# Mutating a minibinder against Sphingobacterium DinB

The surface this binder covers on the damage-inducible protein DinB, from Sphingobacterium, is made of helices, neighbouring loops and a little strand. It mixes aromatic and aliphatic side chains with histidines and other polar groups. The binder is a minibinder of 89 residues.

Target sequence: MKDFFKELLEYSTYYNRQLIDIINQNPSHISDRTMSLMSHILNAHHIWNCRIAGKKNLYAVWQNQPREHLLEIELANFRSSEDILEVYELDQIILYANIQGQQFERSVRDILFHIINHTTYHRAQIASDLKVNGLTPLLTDYIHYKR

Starting binder sequence: DEEFIADFKNMLRWFRQEPEYPFSQETKDLMDELIAAPDLSSPAVRKAMYGLYDLGEQQVFPGLPEPPEEFMAEFERRLRAVVAAARAQ

Folding the sequences together gives this model.
Amino acid sequence: MKDFFKELLEYSTYYNRQLIDIINQNPSHISDRTMSLMSHILNAHHIWNCRIAGKKNLYAVWQNQPREHLLEIELANFRSSEDILEVYELDQIILYANIQGQQFERSVRDILFHIINHTTYHRAQIASDLKVNGLTPLLTDYIHYKR
Amino acid sequence: DEEFIADFKNMLRWFRQEPEYPFSQETKDLMDELIAAPDLSSPAVRKAMYGLYDLGEQQVFPGLPEPPEEFMAEFERRLRAVVAAARAQ
Repeated sequence: MKDFFKELLEYSTYYNRQLIDIINQNPSHISDRTMSLMSHILNAHHIWNCRIAGKKNLYAVWQNQPREHLLEIELANFRSSEDILEVYELDQIILYANIQGQQFERSVRDILFHIINHTTYHRAQIASDLKVNGLTPLLTDYIHYKR
Repeated sequence: DEEFIADFKNMLRWFRQEPEYPFSQETKDLMDELIAAPDLSSPAVRKAMYGLYDLGEQQVFPGLPEPPEEFMAEFERRLRAVVAAARAQ
């Protein structure tokens, strides 16, 4: 099971890096919505990694990230998820709280899968926004990643 | 605290522009009122803001998303509570 999650993380970072490259190479065609969506993908991944690891997050949920920092954050997120996959058991339960102090329980497995699934959802929204702004949408289907 | 208020305002901007959540212009105007507000620091305002922020986080950021219509109705209800608290301070 850990090998499958390692493959899913590699799939996710592969397309995230291509998307970030598109954003960096096409500044005049990238909307505020695409920047907000890409920032949200990166912030969510970071915060979930921090929740698993018991660390304080560096970024807020809705924080806008500078275009020049997108790749650095993606690489750090991927590295942190790889470290989590090595150190934690997939069935291990993580406790975390919202800002009002309500407590939740999630397994590491469910959190890692949510990171992948959540990212894929928002990549589809970005693809739609790229098309509206005159760029070719990036197709990020998992089966196409598999050679 | 100022970091939270900034992120709360960013949340409002995000929902204001998101096509999946077609809020009415009246609701968007309430969002704009809070975004422009110079002071959201009173305890009553802060408590109302936490309730709305948590709802927004749960909906989009790895929570248990509600159907859009139910979410929008509750979001508007909590938004109006924040606005009412802000106007009273």

Every structure and binding outcome here is computed, and none comes from a measurement. Each candidate is made from the best design so far, called the parent, and is compared with it. Mutations always refer to the binder.

## 1. D7S

In the binder's first helix, D7 rests against target A60 and W62 and hydrogen-bonds to the backbone of target W62 and Q63. Does D7S raise, lower or preserve predicted binding?

It lowers it. The candidate cannot be placed reliably on the target, so its contacts are unknown. Serine is shorter and uncharged, and may be unable to hold the loop backbone as aspartate does.

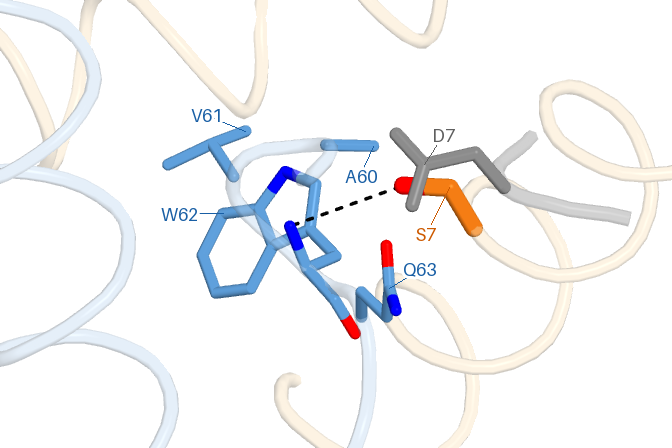
D7S beside target A60, V61, W62 and Q63, with the old side chain gray, the new one orange and target residues blue. The close-ups each come from a single predicted structure, whose polar contacts are dashed; a bond that most other predictions lack is treated as absent in the text.

## 2. F4R

Binder F4, also in the first helix, leans on target I99. With F4R, would you expect a stronger or weaker binder?

Weaker, by prediction. Again no dependable bound arrangement emerges. A charged arginine is probably a poor substitute for a phenyl ring against a nonpolar isoleucine.

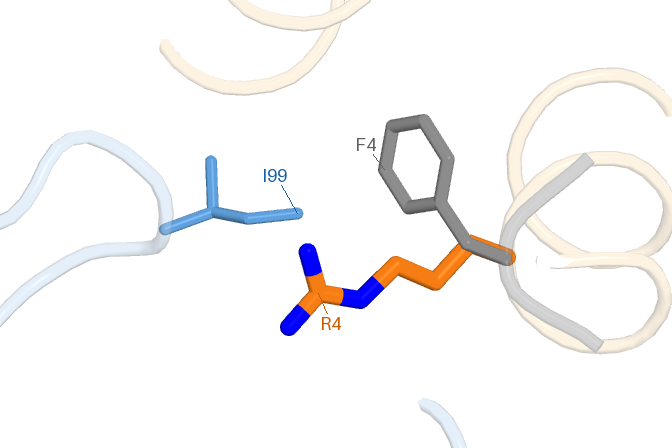
F4R beside target I99.

## 3. P62N

Binder P62, at the end of the third helix, sits against target W48. Would P62N be a step backward?

No, it is a predicted step forward, and P62N is carried into the parent. The asparagine only grazes target W48, R51 and H114, while binder E57 loses its packing with target V61. These contacts do not explain the gain, though removing proline may let the helix end settle more comfortably.

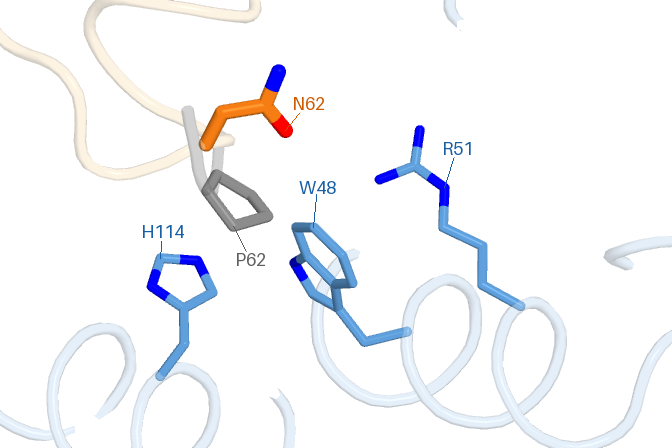
P62N near target W48, R51 and H114.

## 4. L64E

Binder L64 lies in the loop after the third helix and has no consistent target contact. What happens to binding with L64E?

Predicted binding stays about level, and the parent is retained. The glutamate forms a salt bridge with target R106. Such a pair may bring little net benefit when water already solvates both charges well.

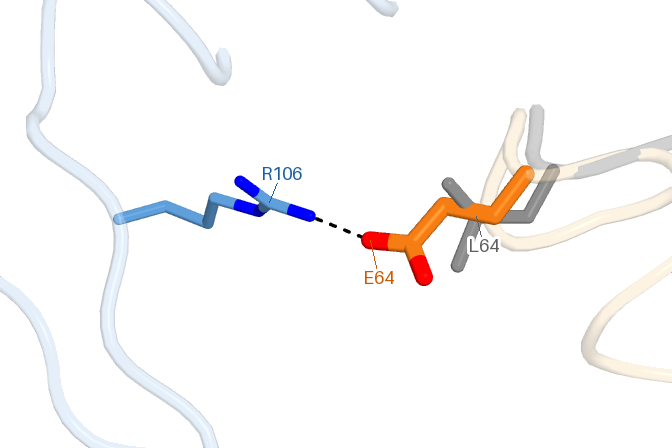
L64E beside target R106.

## 5. E18T

Binder E18, in the loop after the first helix, forms a salt bridge with target R33. What is the verdict on E18T?

Unfavorable: predicted binding is weaker. Threonine hardly reaches the arginine, and binder F61 loses its packing against target W48. Loss of the charge pair is the likely cost.

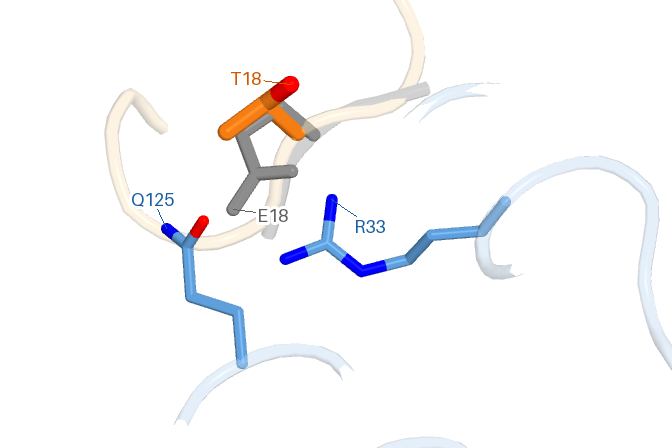
E18T near target R33 and Q125.

## 6. D7M

In this parent, binder D7 touches target A60 and W62 and hydrogen-bonds to the target backbone at V61, W62 and Q63. Does the D7M candidate gain or lose affinity?

It loses a great deal of predicted affinity. Methionine keeps only the contact with target A60. Binder N10 gains a hydrogen bond to the backbone of target W62, but binder Y50 and D54 lose interactions with target Q100, and binder Y53 leaves target V61. Together with D7S, this suggests that the loop needs a well-placed carboxylate to accept its hydrogen bonds.

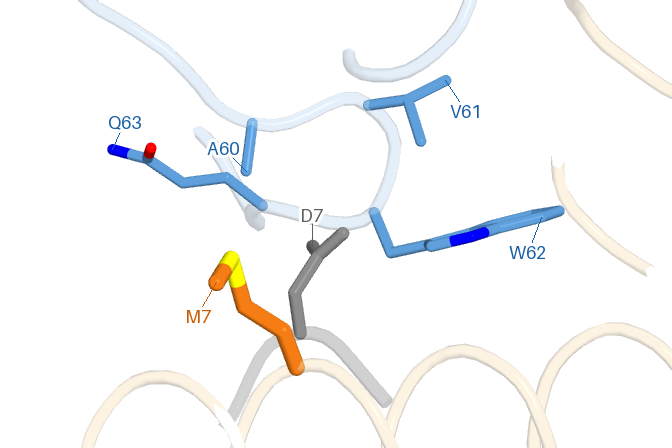
D7M beside target A60, V61, W62 and Q63.

## 7. W14F+Q17M+V60Q

In the first helix, binder W14 touches target L37 and W62, and binder Q17 touches target R33. In the third, binder V60 meets target H40 and W62, with a backbone hydrogen bond to target H118. Does W14F+Q17M+V60Q raise, lower or preserve binding?

It raises predicted binding, and all three mutations join the parent. Binder F14 keeps the same partners, and M17 adds target D32. Binder Q60 lies against target W62 and H122, with backbone hydrogen bonds to target H40, H118 and H122. Packing also rearranges around binder Y53, D54 and F61. The richer bonding to the histidines may help, but no mutation can be credited alone.

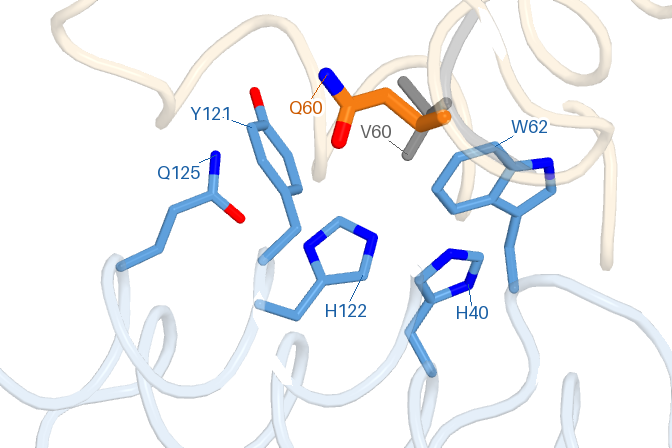
V60Q among target H40, W62, Y121, H122 and Q125.

## 8. E57L

Binder E57, in the third helix, now only brushes target V61, W62, N98 and I99. Would you call the E57L candidate stronger or weaker?

Neither: predicted binding is comparable, and the parent stays. Leucine settles against target V61 and W62, and binder L64 reaches target Y121. However, binder Y53 leaves target I99, and binder D54 loses its hydrogen bond to target N98. The gains and losses plausibly cancel.

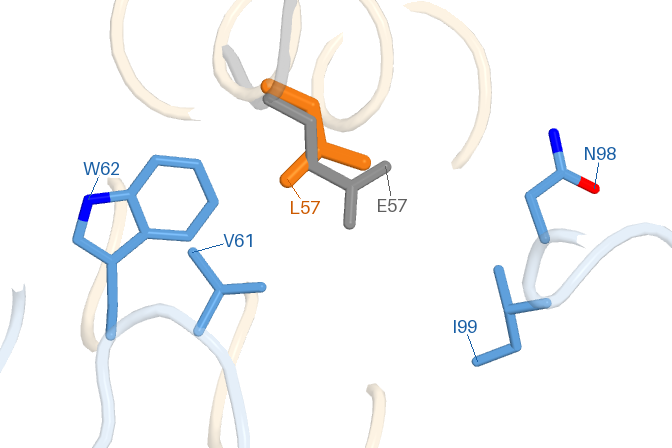
E57L near target V61, W62, N98 and I99.

## 9. Y53Q

Binder Y53, in the third helix, contacts target W62 and I99. Would Y53Q set the binder back?

No, the prediction improves, and Y53Q is carried forward. Glutamine keeps only target I99. Binder D54 gains packing with target I99 and Q100, and binder Q60 adds a hydrogen bond to target H122, although binder F61 leaves target H40. Removing the bulky ring may let neighbouring residues seat better.

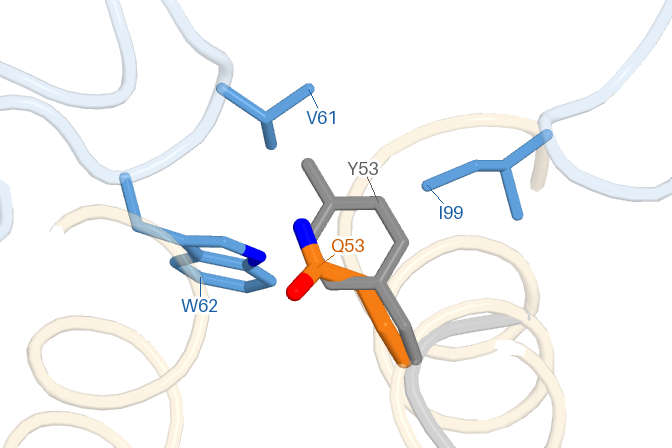
Y53Q near target V61, W62 and I99.

## 10. G51K+Q60Y+L64P

Binder G51, in the third helix, skims target Q100. Binder Q60 touches target W62 and bonds with target H40, H118 and H122, while binder L64 now rests on target H118 and Y121. What happens with G51K+Q60Y+L64P?

Binding is predicted to stay about level, so none is kept. The lysine remains marginal to target Q100. The tyrosine gains packing with target Y121 and a hydrogen bond to target Q125, but no longer bonds to target H122. The proline makes no lasting contact, and binder P65 also leaves target Y121. These changes may offset one another, and their separate effects are unknown.

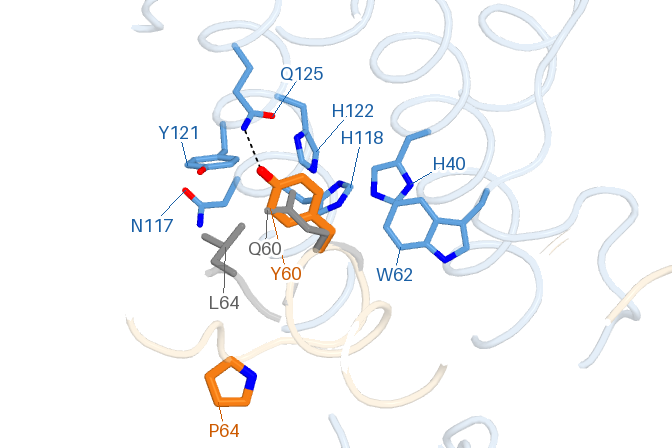
Q60Y and L64P near target H40, W62, H118, Y121, H122 and Q125.

## 11. F61Y

Binder F61, in the third helix, nestles among target A44, I47, W48, R51 and V61, with backbone hydrogen bonds to target W48 and H114. What is the verdict on F61Y?

Strongly unfavorable: predicted binding is far weaker. Yet tyrosine keeps those contacts, touches target H40 and hydrogen-bonds to target R51, so the contacts alone do not explain the drop. This largely nonpolar pocket may be too snug for a hydroxyl, or may fail to repay the cost of stripping its water.

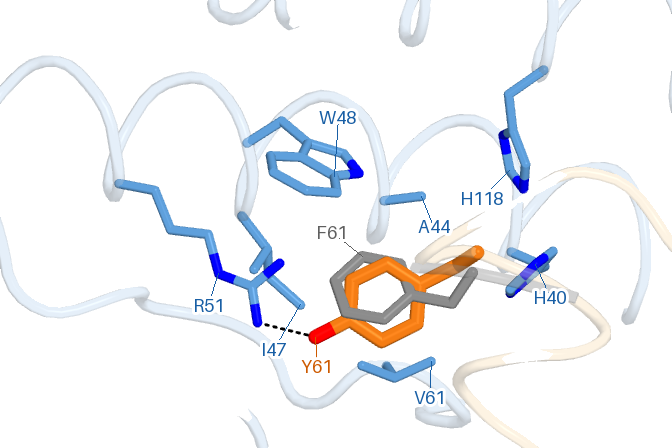
F61Y among target H40, A44, I47, W48, R51, V61 and H118.

## 12. D7P+Q60W+F61R

Binder D7 holds the backbone of target W62 and Q63, binder Q60 engages the target histidines, and binder F61 fills the pocket beside target W48. Does D7P+Q60W+F61R gain or lose affinity?

It loses predicted affinity by a wide margin. No trustworthy placement is found, and the blame cannot be divided. Proline removes the carboxylate and may distort the helix, tryptophan adds bulk, and arginine would bring positive charge into a greasy pocket next to target R51.

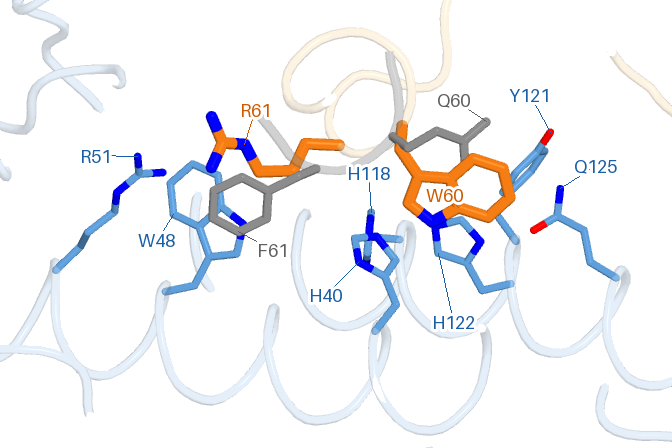
Q60W and F61R, laid onto the parent's pose, near target H40, W48, R51, H118 and H122.

## 13. E18W

Binder E18 lies along target R33 and pairs with its charge. Does E18W raise, lower or preserve binding?

It lowers predicted binding. Tryptophan makes only glancing contact with target R33, Y121 and Q125. Binder E20 takes over the salt bridge, but both it and binder P65 lose their interactions with target Y121. Since a small and a large neutral replacement both fare worse, the negative charge at this position probably matters.

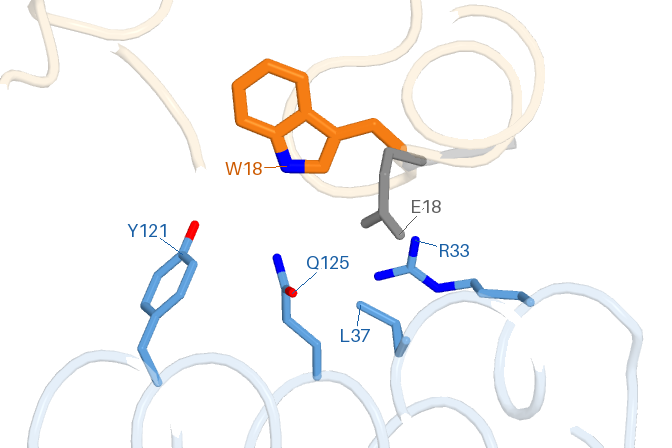
E18W near target R33, L37, Y121 and Q125.

## 14. D54F

Binder D54, in the third helix, hydrogen-bonds to target N98 and touches target I99 and Q100. Would D54F make a stronger or weaker binder?

A weaker one, in the prediction. Phenylalanine lies against the same target residues, and binder E57 gains contact with target I99, but the hydrogen bond is gone. Added nonpolar contact apparently cannot replace a polar match on this amide-rich stretch.

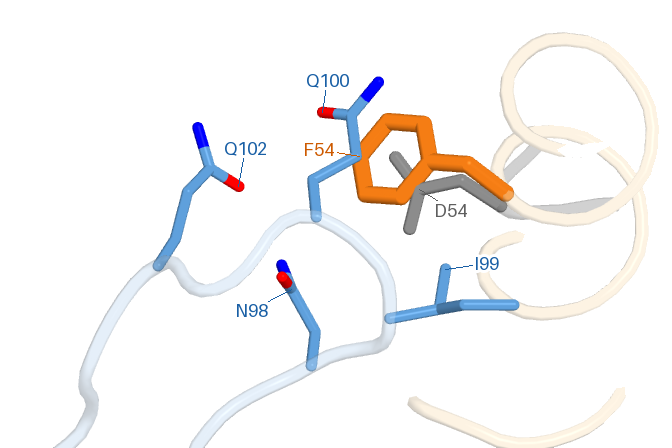
D54F beside target N98, I99, Q100 and Q102.

## 15. G56V

Binder G56, in the third helix, has only faint contact with target W62. Would G56V be a step backward?

Yes, predicted binding worsens sharply. Valine's contact with the tryptophan is still faint. Binder Q53 and D54 lose target I99, and binder Q60 loses its backbone hydrogen bond with target H40. New polar contacts from binder E20 and E57 do not compensate. The branched side chain may crowd a spot that needs glycine's small size, nudging the helix out of position.

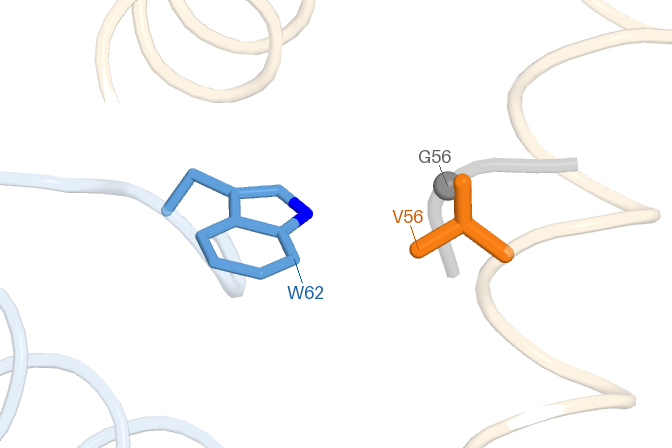
G56V beside target W62.

## 16. Q53V

Binder Q53 rests against target I99. What happens to binding with Q53V?

It is expected to stay about level, and glutamine remains in the parent. Valine keeps the same contact, with small rearrangements at binder N10, L64 and P65. This fits the idea that the earlier gain here comes from shedding tyrosine's bulk more than from adding an amide.

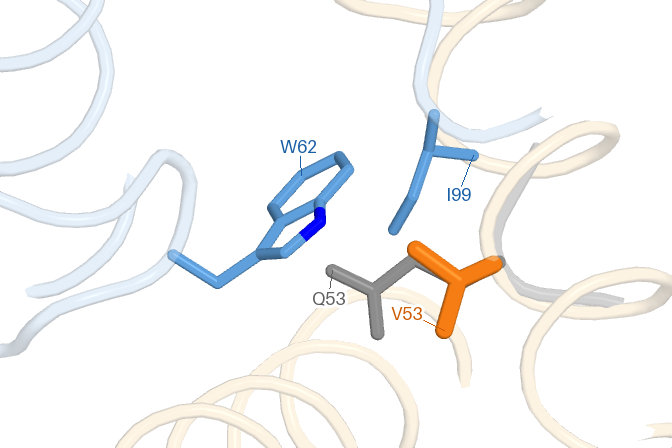
Q53V near target W62 and I99.

## 17. N10L

Binder N10, in the first helix, touches target W62 and hydrogen-bonds to target N64. What is the verdict on N10L?

Unfavorable: modelled binding weakens. Leucine is similar in size and still meets the tryptophan, but its side chain cannot hydrogen-bond. The missing link to target N64 is the likely reason.

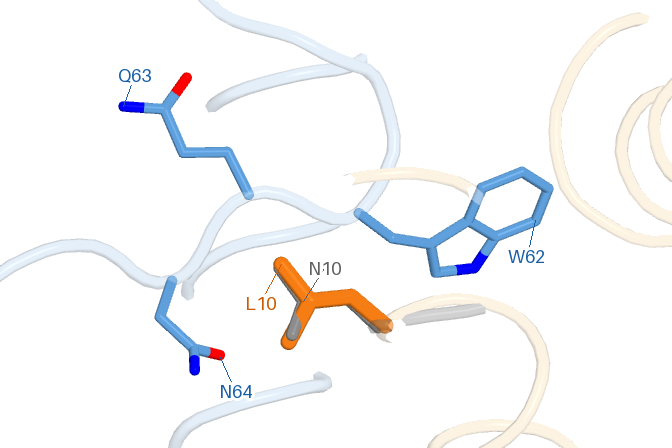
N10L beside target W62, Q63 and N64.

## 18. P65M

Binder P65, in the loop after the third helix, leans on target Y121. Does P65M gain or lose affinity?

Neither: predicted affinity is about unchanged, and the parent stands. Methionine covers the same tyrosine. Binder N10 gains a hydrogen bond to the backbone of target W62, while binder Q60 loses one to target H122. Either nonpolar side chain seems adequate here.

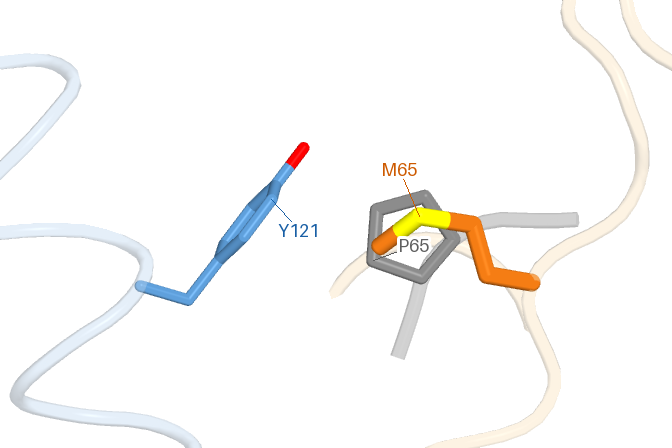
P65M beside target Y121.

## 19. P19L

Binder P19, in the loop after the first helix, sits against target R33. Does P19L raise, lower or preserve binding?

It greatly lowers predicted binding, and the parent is retained. The binder shifts on the target, leaving leucine just within reach of target Y121 and H122. Some new contacts form, but binder F4 leaves target I99, and binder D7 loses target A60 and its bond to the backbone of target W62. Proline's rigidity probably shapes the loop in a way that keeps the first helix aligned.

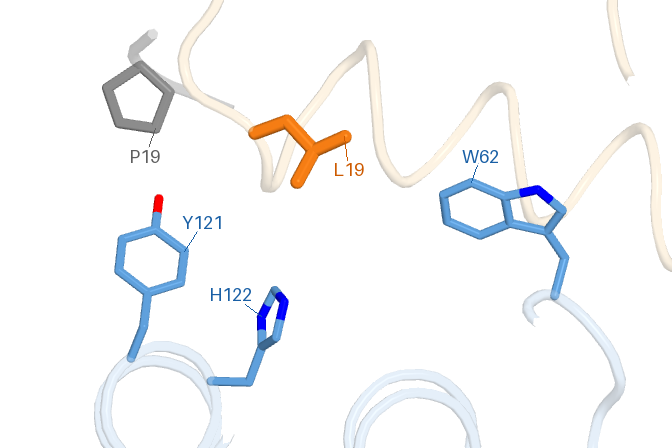
P19L near target W62, Y121 and H122, with the parent laid onto the candidate's pose.

## The resulting design and what the target favors

The best design overall is candidate 9, which carries W14F+Q17M+Y53Q+V60Q+P62N. Its predicted binding is far better than that of the starting design, and its interface is modelled with confidence.

Final binder sequence: DEEFIADFKNMLRFFRMEPEYPFSQETKDLMDELIAAPDLSSPAVRKAMYGLQDLGEQQQFNGLPEPPEEFMAEFERRLRAVVAAARAQ

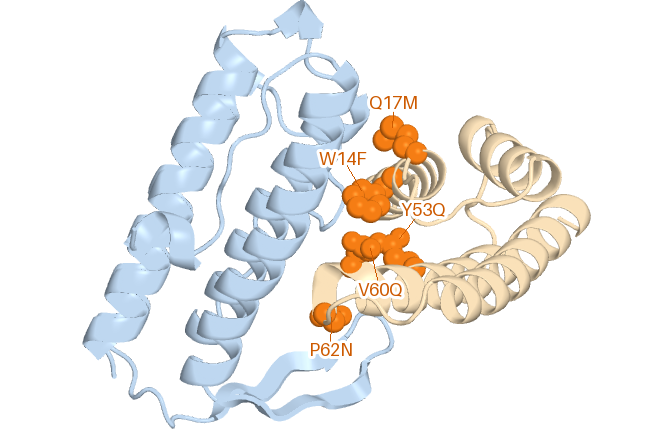
The whole final complex, with the target pale blue, the binder pale orange and side chains that differ from the start as orange spheres.

The predictions favor a binder that surrounds target W62, here with binder D7, N10, M11, F14, F15 and Q60, while hydrogen-bonding to the loop that carries it. Aspartate at binder position 7 and asparagine at 10 supply those bonds. Phenylalanine is favored at binder position 61, in the pocket by target W48, and at 4, against target I99. Glutamate at binder position 18 suits target R33, and aspartate at 54 suits target N98.

For shape, the predictions favor proline at binder position 19, glycine at 56, something smaller than tyrosine at 53, and asparagine over proline at 62, where it hydrogen-bonds to target R51 in the final model. Binder Q60 fits the target histidines, although its benefit is seen only together with F14 and M17. Binder positions 57, 64 and 65 tolerate the replacements tried.

The predictions argue against trading the polar anchors for hydrophobic bulk, adding a hydroxyl to the ring at binder position 61, or replacing binder G56 and P19 merely because they touch little of the target.